Recognition of a helical surface on glutathione S-transferase Y-2 by a nanobody

A protein surface that mixes nonpolar and charged side chains poses a double problem. A binder must cover the nonpolar groups closely enough to exclude water, and it must either leave the charges solvated or offer them partners. The surface studied here lay on the GST N-terminal domain of glutathione S-transferase Y-2 from Pichia kudriavzevii. Every structure and every conclusion about binding below was computed, and none was measured.

Target sequence: TFATVYIKPHTPRGDWLASLGQYVGLEIKTVDYKSAEASKFEELFPLKRVPALVTPNGFQLTELIAIVEYIVAKGSKPE

Starting nanobody sequence: QVQLQESGGGLVQPGGSLRLSCAASGRPSRYYSEGWFRQAPGKGREFVASIFVPIDLTDYTDSVKGRFTISRDNAKNTMYLQMNNLKPEDTATYYCARGRLLLGYNPSPYVDHWGQGTQVTVSS

This is the structural model for those sequences.
Amino acid sequence: TFATVYIKPHTPRGDWLASLGQYVGLEIKTVDYKSAEASKFEELFPLKRVPALVTPNGFQLTELIAIVEYIVAKGSKPE
Amino acid sequence: QVQLQESGGGLVQPGGSLRLSCAASGRPSRYYSEGWFRQAPGKGREFVASIFVPIDLTDYTDSVKGRFTISRDNAKNTMYLQMNNLKPEDTATYYCARGRLLLGYNPSPYVDHWGQGTQVTVSS
Repeated sequence: TFATVYIKPHTPRGDWLASLGQYVGLEIKTVDYKSAEASKFEELFPLKRVPALVTPNGFQLTELIAIVEYIVAKGSKPE
Repeated sequence: QVQLQESGGGLVQPGGSLRLSCAASGRPSRYYSEGWFRQAPGKGREFVASIFVPIDLTDYTDSVKGRFTISRDNAKNTMYLQMNNLKPEDTATYYCARGRLLLGYNPSPYVDHWGQGTQVTVSS
């Protein structure tokens, strides 16, 4: 998994971000920010805003457009 | 400077089809979105569909999924909205828009440019 993104489910932002990852060849795991799987969310992101991205080595990024630009910059376009 | 010009609106019967076009001048050097919003009388401007360029990843409001298709001709710098199985509730002024990211917002805070609008009327 390239990154985990905490999201509010059933919004365009969450589902769209997973699709963006697939387009650029990166595995993006999305997690409902209120779910049990999101136990670390409030510790990692004290402002409690979604979407919020974290990588396995601890890099953190917030704000939707910054997350989009980061994913695009790290991925590659499928041929 | 960017200018957006819609065309293709008109009057159509329920179940009919229309194709809207949005011709644009200028092109950002980074990734950007183009899309369609609509405004019915007495309502706010609502998101319809967007396409994220250049990877052509799309997004649609739920009420148009399966009926509307957004696309681009990159050589002509022109965006299209194919609208099929039109319903009276689709009646609105349709605006094309360009911005950094156009996802599900009404109106999007990231819209940089709006077109002038084209009327779509779906009536018996």

Residues are numbered sequentially along each chain, without an antibody numbering scheme. The target's helices presented Trp16, Ser19, Leu20, Tyr23, Val24, Leu64, Ile65, Val68, Glu69 and Val72, and its loops added Pro12, Arg13, Glu63 and Lys77. The nanobody met this surface with all three binding loops, CDR1, CDR2 and CDR3. Each mutant was compared with the parent sequence, the best design at that point, and mutations were carried forward only where stated.

1. Leu101 in CDR3, which lay against the target's Trp16, Leu64 and Ile65, was mutated to Gly. With this mutation, affinity for the target was predicted to decrease. No reliable binding geometry emerged. Glycine has no side chain to cover these nonpolar groups, and it may also have loosened the loop.

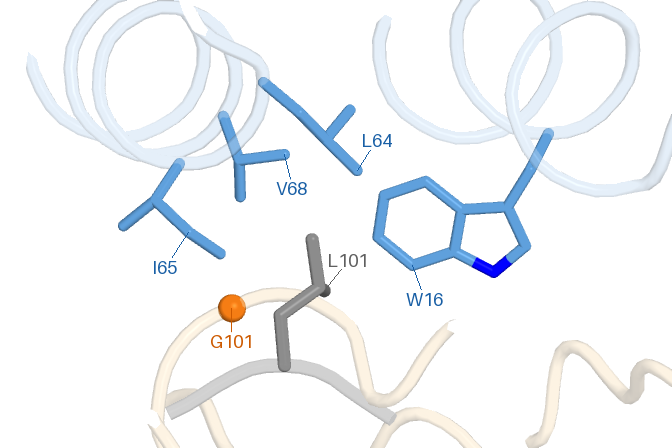
Leu101 to Gly beside Trp16, Leu64, Ile65 and Val68, with the old side chain gray, the new residue orange and the target's residues blue. Here and below, any dashes link polar atoms that lie close in one sampled model; the text counts only contacts that most of the models share.

2. Phe52 in CDR2, nestled among the target's Trp16, Leu20, Val68 and Val72, was mutated to Trp. In the Trp52 mutant, predicted recognition was essentially intact. The indole kept these contacts except for Leu20, and the binder's Asp59 came against the target's Pro12. The patch apparently accepted a larger aromatic ring without rewarding it, so Phe stayed.

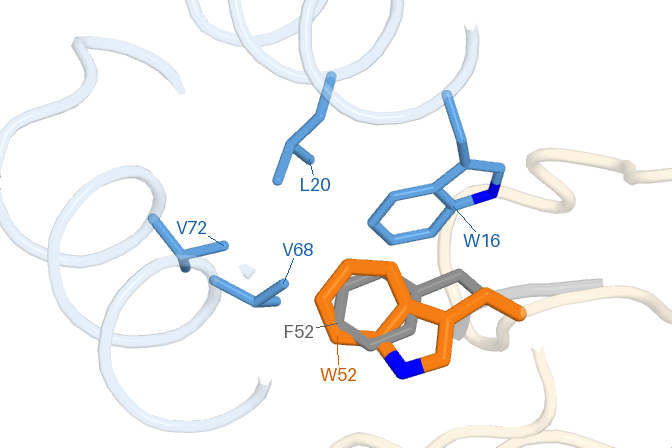
Phe52 to Trp, with the target's Trp16, Leu20, Val68 and Val72.

3. Arg100 in CDR3, which rested on the target's Ile65 and formed a salt bridge with Glu69, was mutated to Lys. The mutant was expected to bind about as strongly as the parent sequence. Lys100 held no persistent contact, and the binder's Tyr105 left the target's Arg13. The salt bridge probably contributed little net energy, as is common where water competes for both charges.

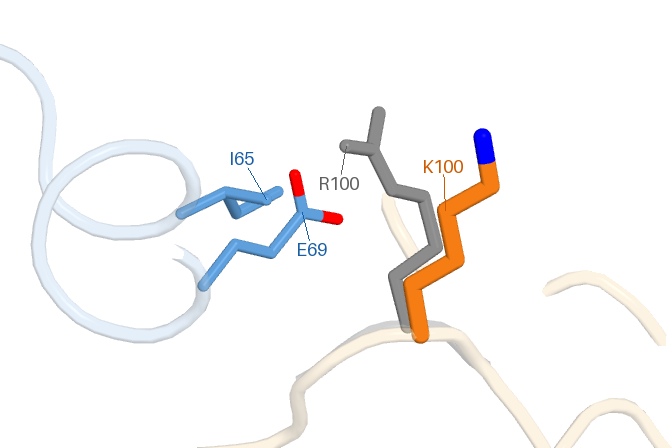
Arg100 to Lys, with the target's Ile65 and Glu69.

4. Phe52, the CDR2 contact for the target's Trp16, Leu20, Val68 and Val72, was mutated to Leu. For this mutation, the model expected binding to fall. The nanobody could not be placed with confidence. Since Trp had been tolerated, the patch seemed to need the breadth of an aromatic ring as well as nonpolar character.

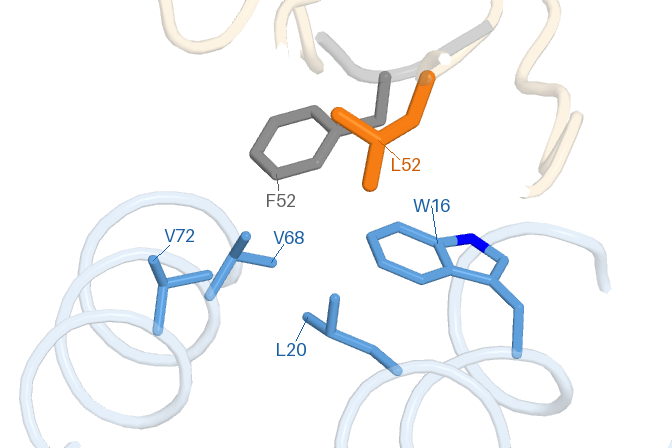
Phe52 to Leu, with the target's Trp16, Leu20, Val68 and Val72.

5. In CDR2, Pro54 was mutated to Tyr and Leu57 to Phe. Pro54 had no lasting contact, whereas Leu57 lay across the target's Trp16, Ser19, Leu20 and Tyr23. The predicted consequence was that binding worsened, and the complex had no well-defined arrangement. Removing proline may have altered the loop, or Phe may have crowded the helix; the double mutant could not distinguish these causes.

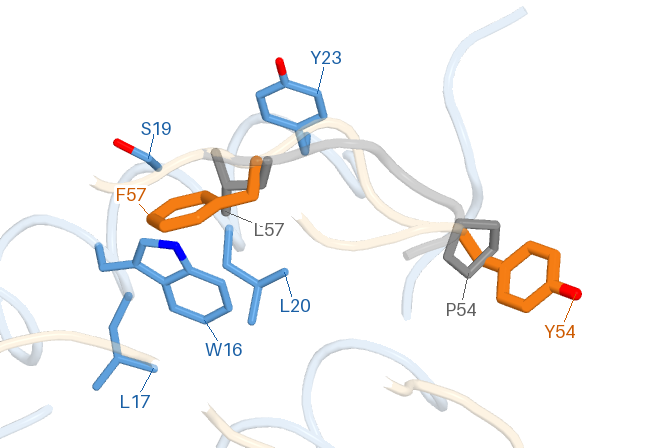
Pro54 to Tyr and Leu57 to Phe, laid onto the parent's pose, with the target's Trp16, Leu17, Ser19, Leu20 and Tyr23.

6. Leu103 in CDR3, in contact with the target's Trp16, was mutated to Asp. With Asp in this place, computed affinity decreased, and no dependable pose was found. Aspartate is branched like leucine, but its carboxylate is costly to strip of water and was probably a poor substitute for a hydrocarbon surface.

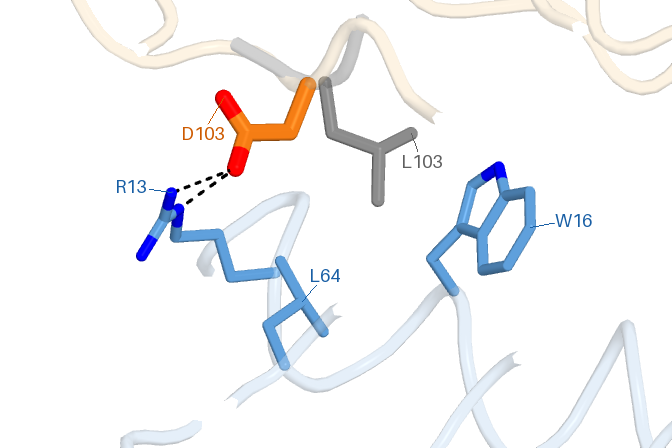
Leu103 to Asp, with the target's Arg13, Trp16 and Leu64.

7. Leu101, the CDR3 residue against the target's Trp16, Leu64 and Ile65, was mutated to Arg. In the Arg101 mutant, modelled recognition was poorer, and the binding mode was left uncertain. Taken with the Gly mutant, this suggested that the position needed nonpolar bulk, which a long, charged side chain could not suitably provide.

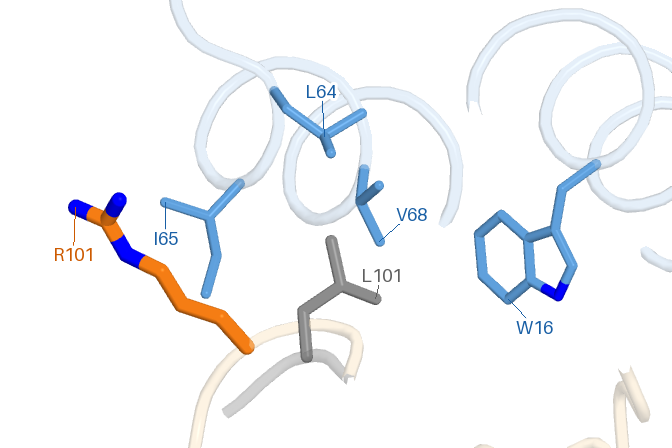
Leu101 to Arg, laid onto the parent's pose, with the target's Trp16, Leu64, Ile65 and Val68.

8. Ser33 in CDR1 was mutated to Glu, and Asp59 in CDR2 to Val. Ser33 had no regular partner, and Asp59 only grazed the target's Pro12 and Trp16. The mutant was predicted to bind much more strongly and became the parent sequence. Glu33 formed a salt bridge with the target's Arg13, while Val59 settled on Pro12 and Trp16. The binder's Tyr31 reached the target's Val24, and Leu103 gained contact with Pro12 and a backbone hydrogen bond to Arg13. Leu101 and Leu103 left Trp16, and Tyr105 left Arg13. Either the charge pair or the added packing could have driven the gain.

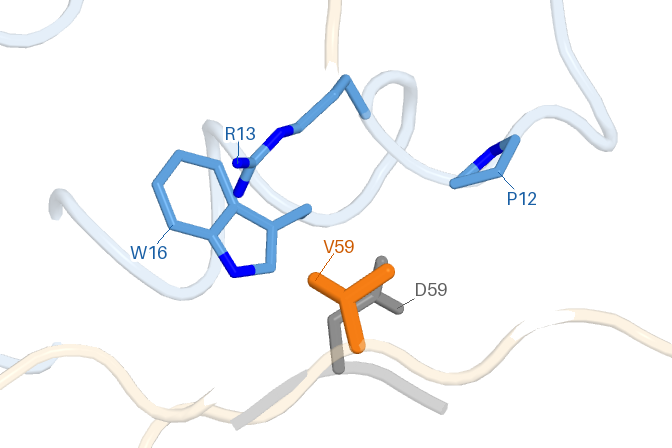
Asp59 to Val, with the target's Pro12, Arg13 and Trp16.

9. Tyr105 in CDR3 was mutated to His. In the new parent sequence it hydrogen-bonded to the target's Glu63 and to the backbone of Leu64 and Ile65, and also leaned on those two residues. For His105, the model expected binding to fall sharply. Histidine made no sustained contact, and the binder's Tyr31 and Phe52 lost the target's Val24 and Val72, respectively. The shorter side chain probably could not reach the groups that the phenol had engaged.

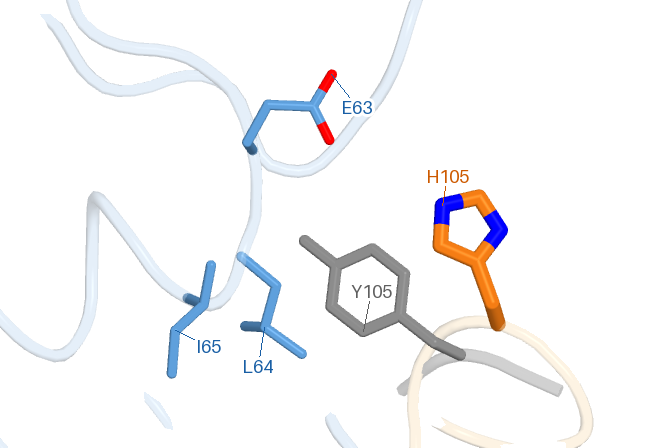
Tyr105 to His, with the target's Glu63, Leu64 and Ile65.

10. Glu33, paired with the target's Arg13, was mutated to Asp, and Val59, resting on Pro12 and Trp16, was also mutated to Asp. The computed result was that binding worsened. Asp59 kept the contacts of valine, but Asp33 formed no salt bridge, and the binder's Leu103 lost its backbone hydrogen bond to Arg13. One methylene shorter than Glu, Asp33 may have fallen short of the arginine, although this pair alone could not assign the cause.

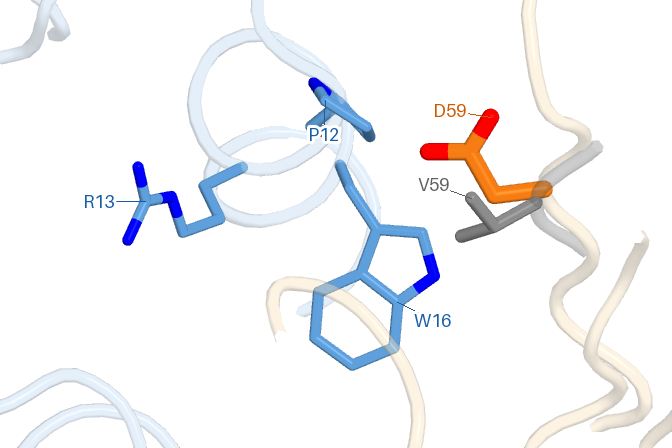
Val59 to Asp, with the target's Pro12, Arg13 and Trp16.

11. Tyr31 in CDR1 was mutated to Phe, and Asp56 in CDR2 to Gly. Tyr31 touched the target's Val24 and Val72, and Asp56 merely brushed Tyr23. With both mutations, affinity was predicted to stay about level. Phe31 kept only Val72, and Gly56 had no stable contact. Neither the hydroxyl nor the carboxylate appeared important, and the parent sequence stood.

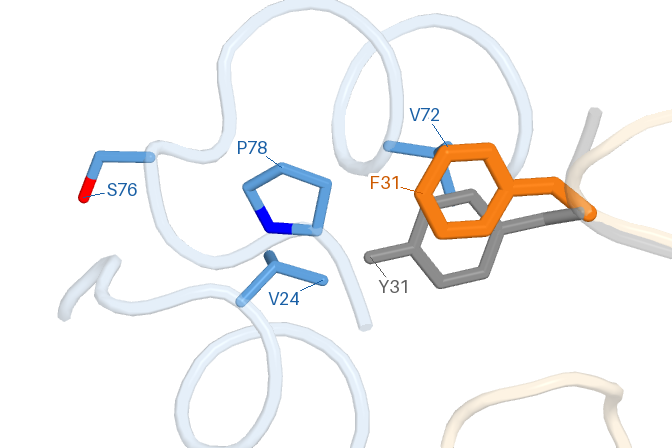
Tyr31 to Phe, with the target's Val24, Val72, Ser76 and Pro78.

12. Leu103 to Asp was tested in the current parent sequence, where the leucine lay on the target's Pro12 and made a backbone hydrogen bond to Arg13. In this mutant, predicted recognition was much poorer, with no trustworthy placement of the nanobody. A nearby arginine was evidently not enough to make an acid welcome, probably because the position depended on nonpolar packing.

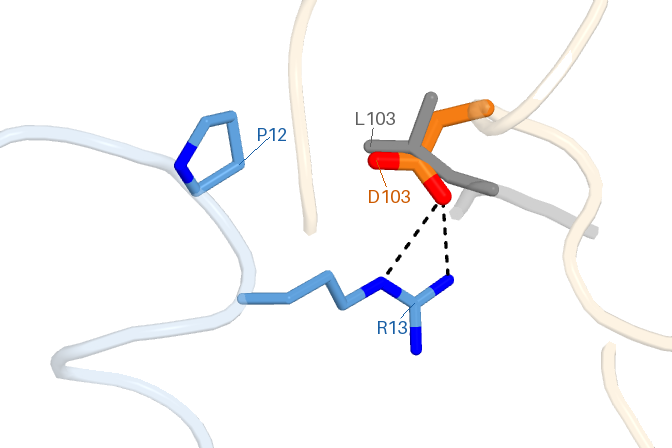
Leu103 to Asp, with the target's Pro12 and Arg13.

13. Asp56 in CDR2, at the fringe of the target's Tyr23, was mutated to Asn. The mutant was expected to bind about as strongly as before. Asn56 gained a hydrogen bond to Tyr23 involving the backbone, but such a peripheral bond may simply have replaced one to water. Asp was retained.

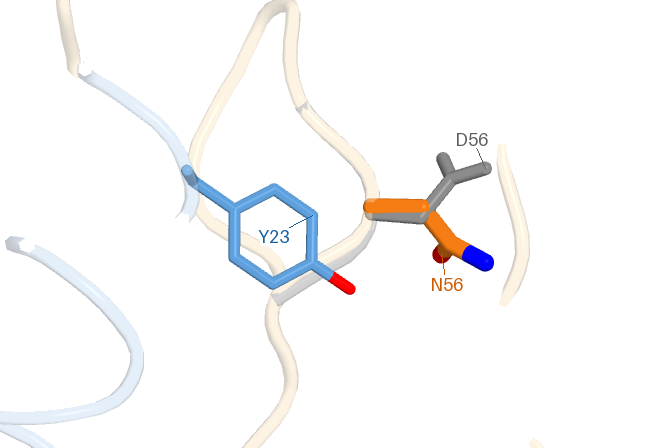
Asp56 to Asn, with the target's Tyr23.

14. Ile55 in CDR2 was mutated to Val, and Tyr105 in CDR3 to Phe. Ile55 contacted the target's Tyr23, while Tyr105 packed and hydrogen-bonded at Glu63, Leu64 and Ile65. For this pair, the model expected binding to fall steeply. Val55 still touched Tyr23, but Phe105 disengaged, and the binder's Phe52 and Leu57 lost the target's Val72 and Tyr23, respectively. The missing hydroxyl was the likelier cause, in keeping with the His mutant, though a contribution from Val55 was not excluded.

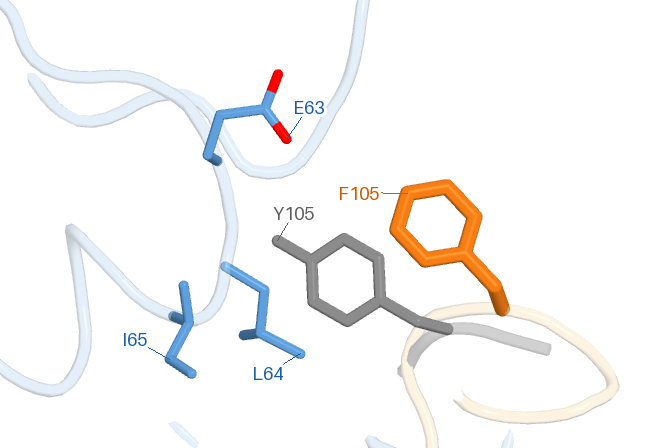
Tyr105 to Phe, with the target's Glu63, Leu64 and Ile65.

15. Val59 in CDR2, which covered the target's Pro12 and Trp16, was mutated to Asp, this time alone. The predicted consequence was that binding improved, and the mutant became the parent sequence. Asp59 stayed against Trp16 and joined Glu33 in salt bridging to the target's Arg13. The binder's Ser50 also hydrogen-bonded to Arg13, while Leu103 gave up its backbone bond. A guanidinium group can serve several acceptors, and this network probably outweighed the packing of valine. Restoring the original Asp also pointed to Glu33 as the source of the gain in mutant 8, and to its shortening as the source of the loss in mutant 10.

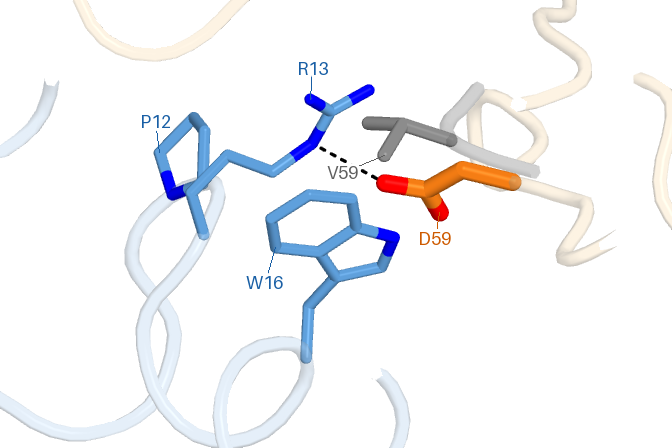
Val59 to Asp, with the target's Pro12, Arg13 and Trp16.

16. Leu103 in CDR3, now lying against the target's Pro12 and Arg13, was mutated to Gly. With this mutation, affinity was predicted to decrease greatly. Gly103 only skimmed the target's Arg13 and Leu64, and the binder's Tyr105 lost its hydrogen bonds to Glu63 and the backbone of Leu64 and Ile65. The leucine therefore seemed both to supply packing and to hold CDR3 in position for the tyrosine.

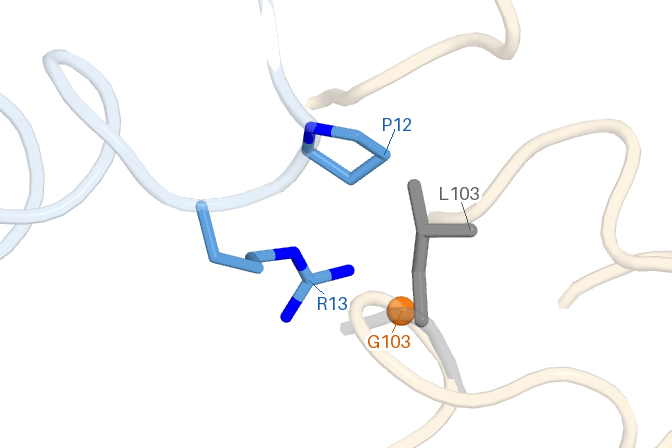
Leu103 to Gly, with the target's Pro12 and Arg13.

17. Tyr31, on the target's Val72, was mutated to Phe, and Leu103, on Pro12 and Arg13, to Asp. In this double mutant, modelled recognition was far poorer, and no convincing complex was obtained. Asp103 was the probable cause, since it had been unfavorable alone in both earlier parents, whereas Phe31 had been tolerated alongside Gly56.

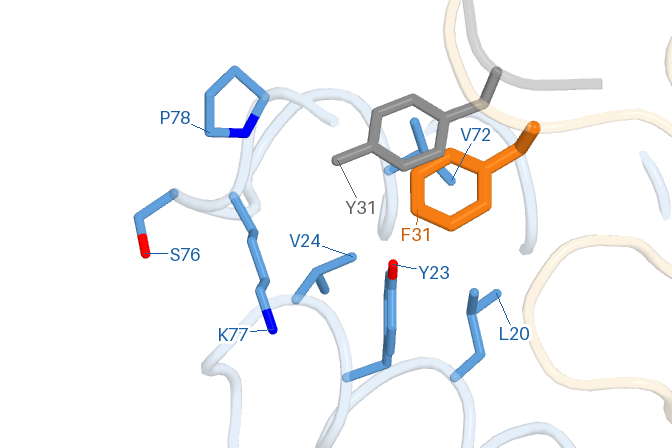
Tyr31 to Phe, with the target's Leu20, Tyr23, Val24, Val72, Ser76, Lys77 and Pro78.

18. Tyr31 in CDR1 was mutated to Trp, and Leu101 in CDR3 to Val. The tyrosine touched the target's Val72, and the leucine its Leu64 and Ile65. The mutant was expected to bind much less strongly. Yet Trp31 spread over Val24, Val72 and Pro78, Val101 kept the leucine's partners, and the only loss was between the binder's Arg100 and the target's Ile65. The contacts did not explain so large an effect, and neither mutation could be singled out.

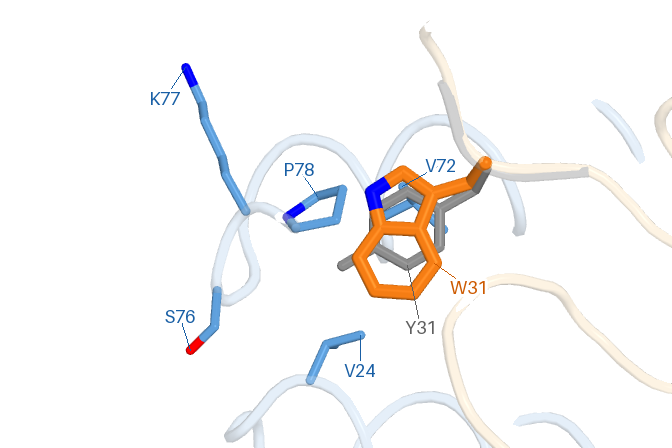
Tyr31 to Trp, with the target's Val24, Val72, Ser76, Lys77 and Pro78.

19. Leu57 in CDR2, spanning the target's Trp16, Ser19, Leu20 and Tyr23, was mutated to Gly. For Gly57, the model expected binding to fall substantially. The glycine scarcely reached Trp16, and the nanobody shifted, bringing its Pro54 onto the target's Tyr23 and its Ile55 onto Trp16 and Leu20. The binder's Ser50 lost its hydrogen bond to Arg13, and Phe52 lost Val68 and Val72. The loop seemed to move toward the vacated space at the expense of contacts elsewhere.

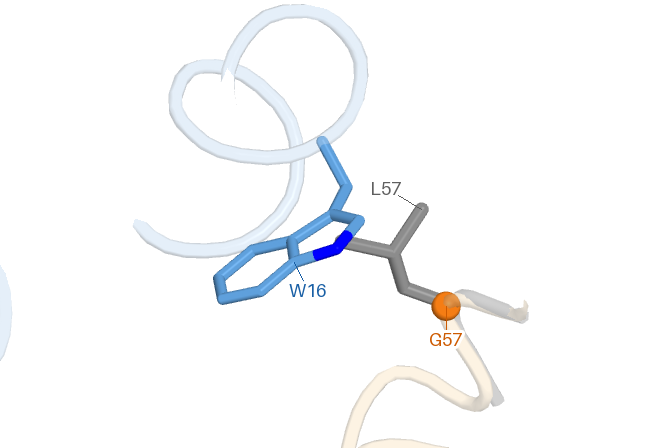
Leu57 to Gly, with the parent laid onto the new pose and the target's Trp16 drawn.

The best design was mutant 15, which differed from the starting nanobody only by Ser33 to Glu. It was predicted to bind far better than the start, with moderate confidence in the modelled interface.

Final sequence: QVQLQESGGGLVQPGGSLRLSCAASGRPSRYYEEGWFRQAPGKGREFVASIFVPIDLTDYTDSVKGRFTISRDNAKNTMYLQMNNLKPEDTATYYCARGRLLLGYNPSPYVDHWGQGTQVTVSS

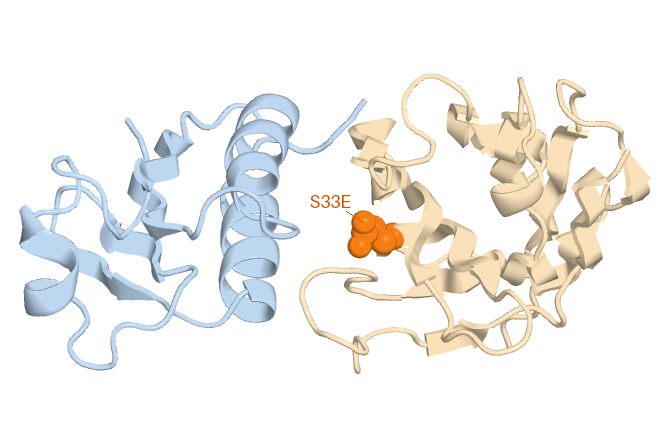
The whole final complex, with the target pale blue, the binder pale orange and the side chain that differs from the start as orange spheres.

The predictions favored a binder that combined nonpolar cover with well-placed polar groups. At the target's Arg13 they favored Glu at binder position 33, long enough to form the salt bridge, supported by Asp59 and Ser50. At the target's Glu63 and the backbone of Leu64 and Ile65 they favored Tyr105, apparently for its reach and its hydroxyl. The nonpolar surface called for an aromatic ring at binder position 52 against Trp16, Val68 and Val72, and for leucines at 57 along the helix from Trp16 to Tyr23, at 101 on Leu64 and Ile65, and at 103 on Pro12 and Arg13.

There was more latitude at binder positions 56 and 100, and for Phe at 31. The predictions disfavored glycine in place of any of those leucines, Arg at 101, Asp at 103 or 33, Leu at 52, and His or probably Phe at 105. Extra peripheral contacts brought no evident benefit, and the clearest predicted gain came from giving the target's Arg13 a carboxylate that could reach it.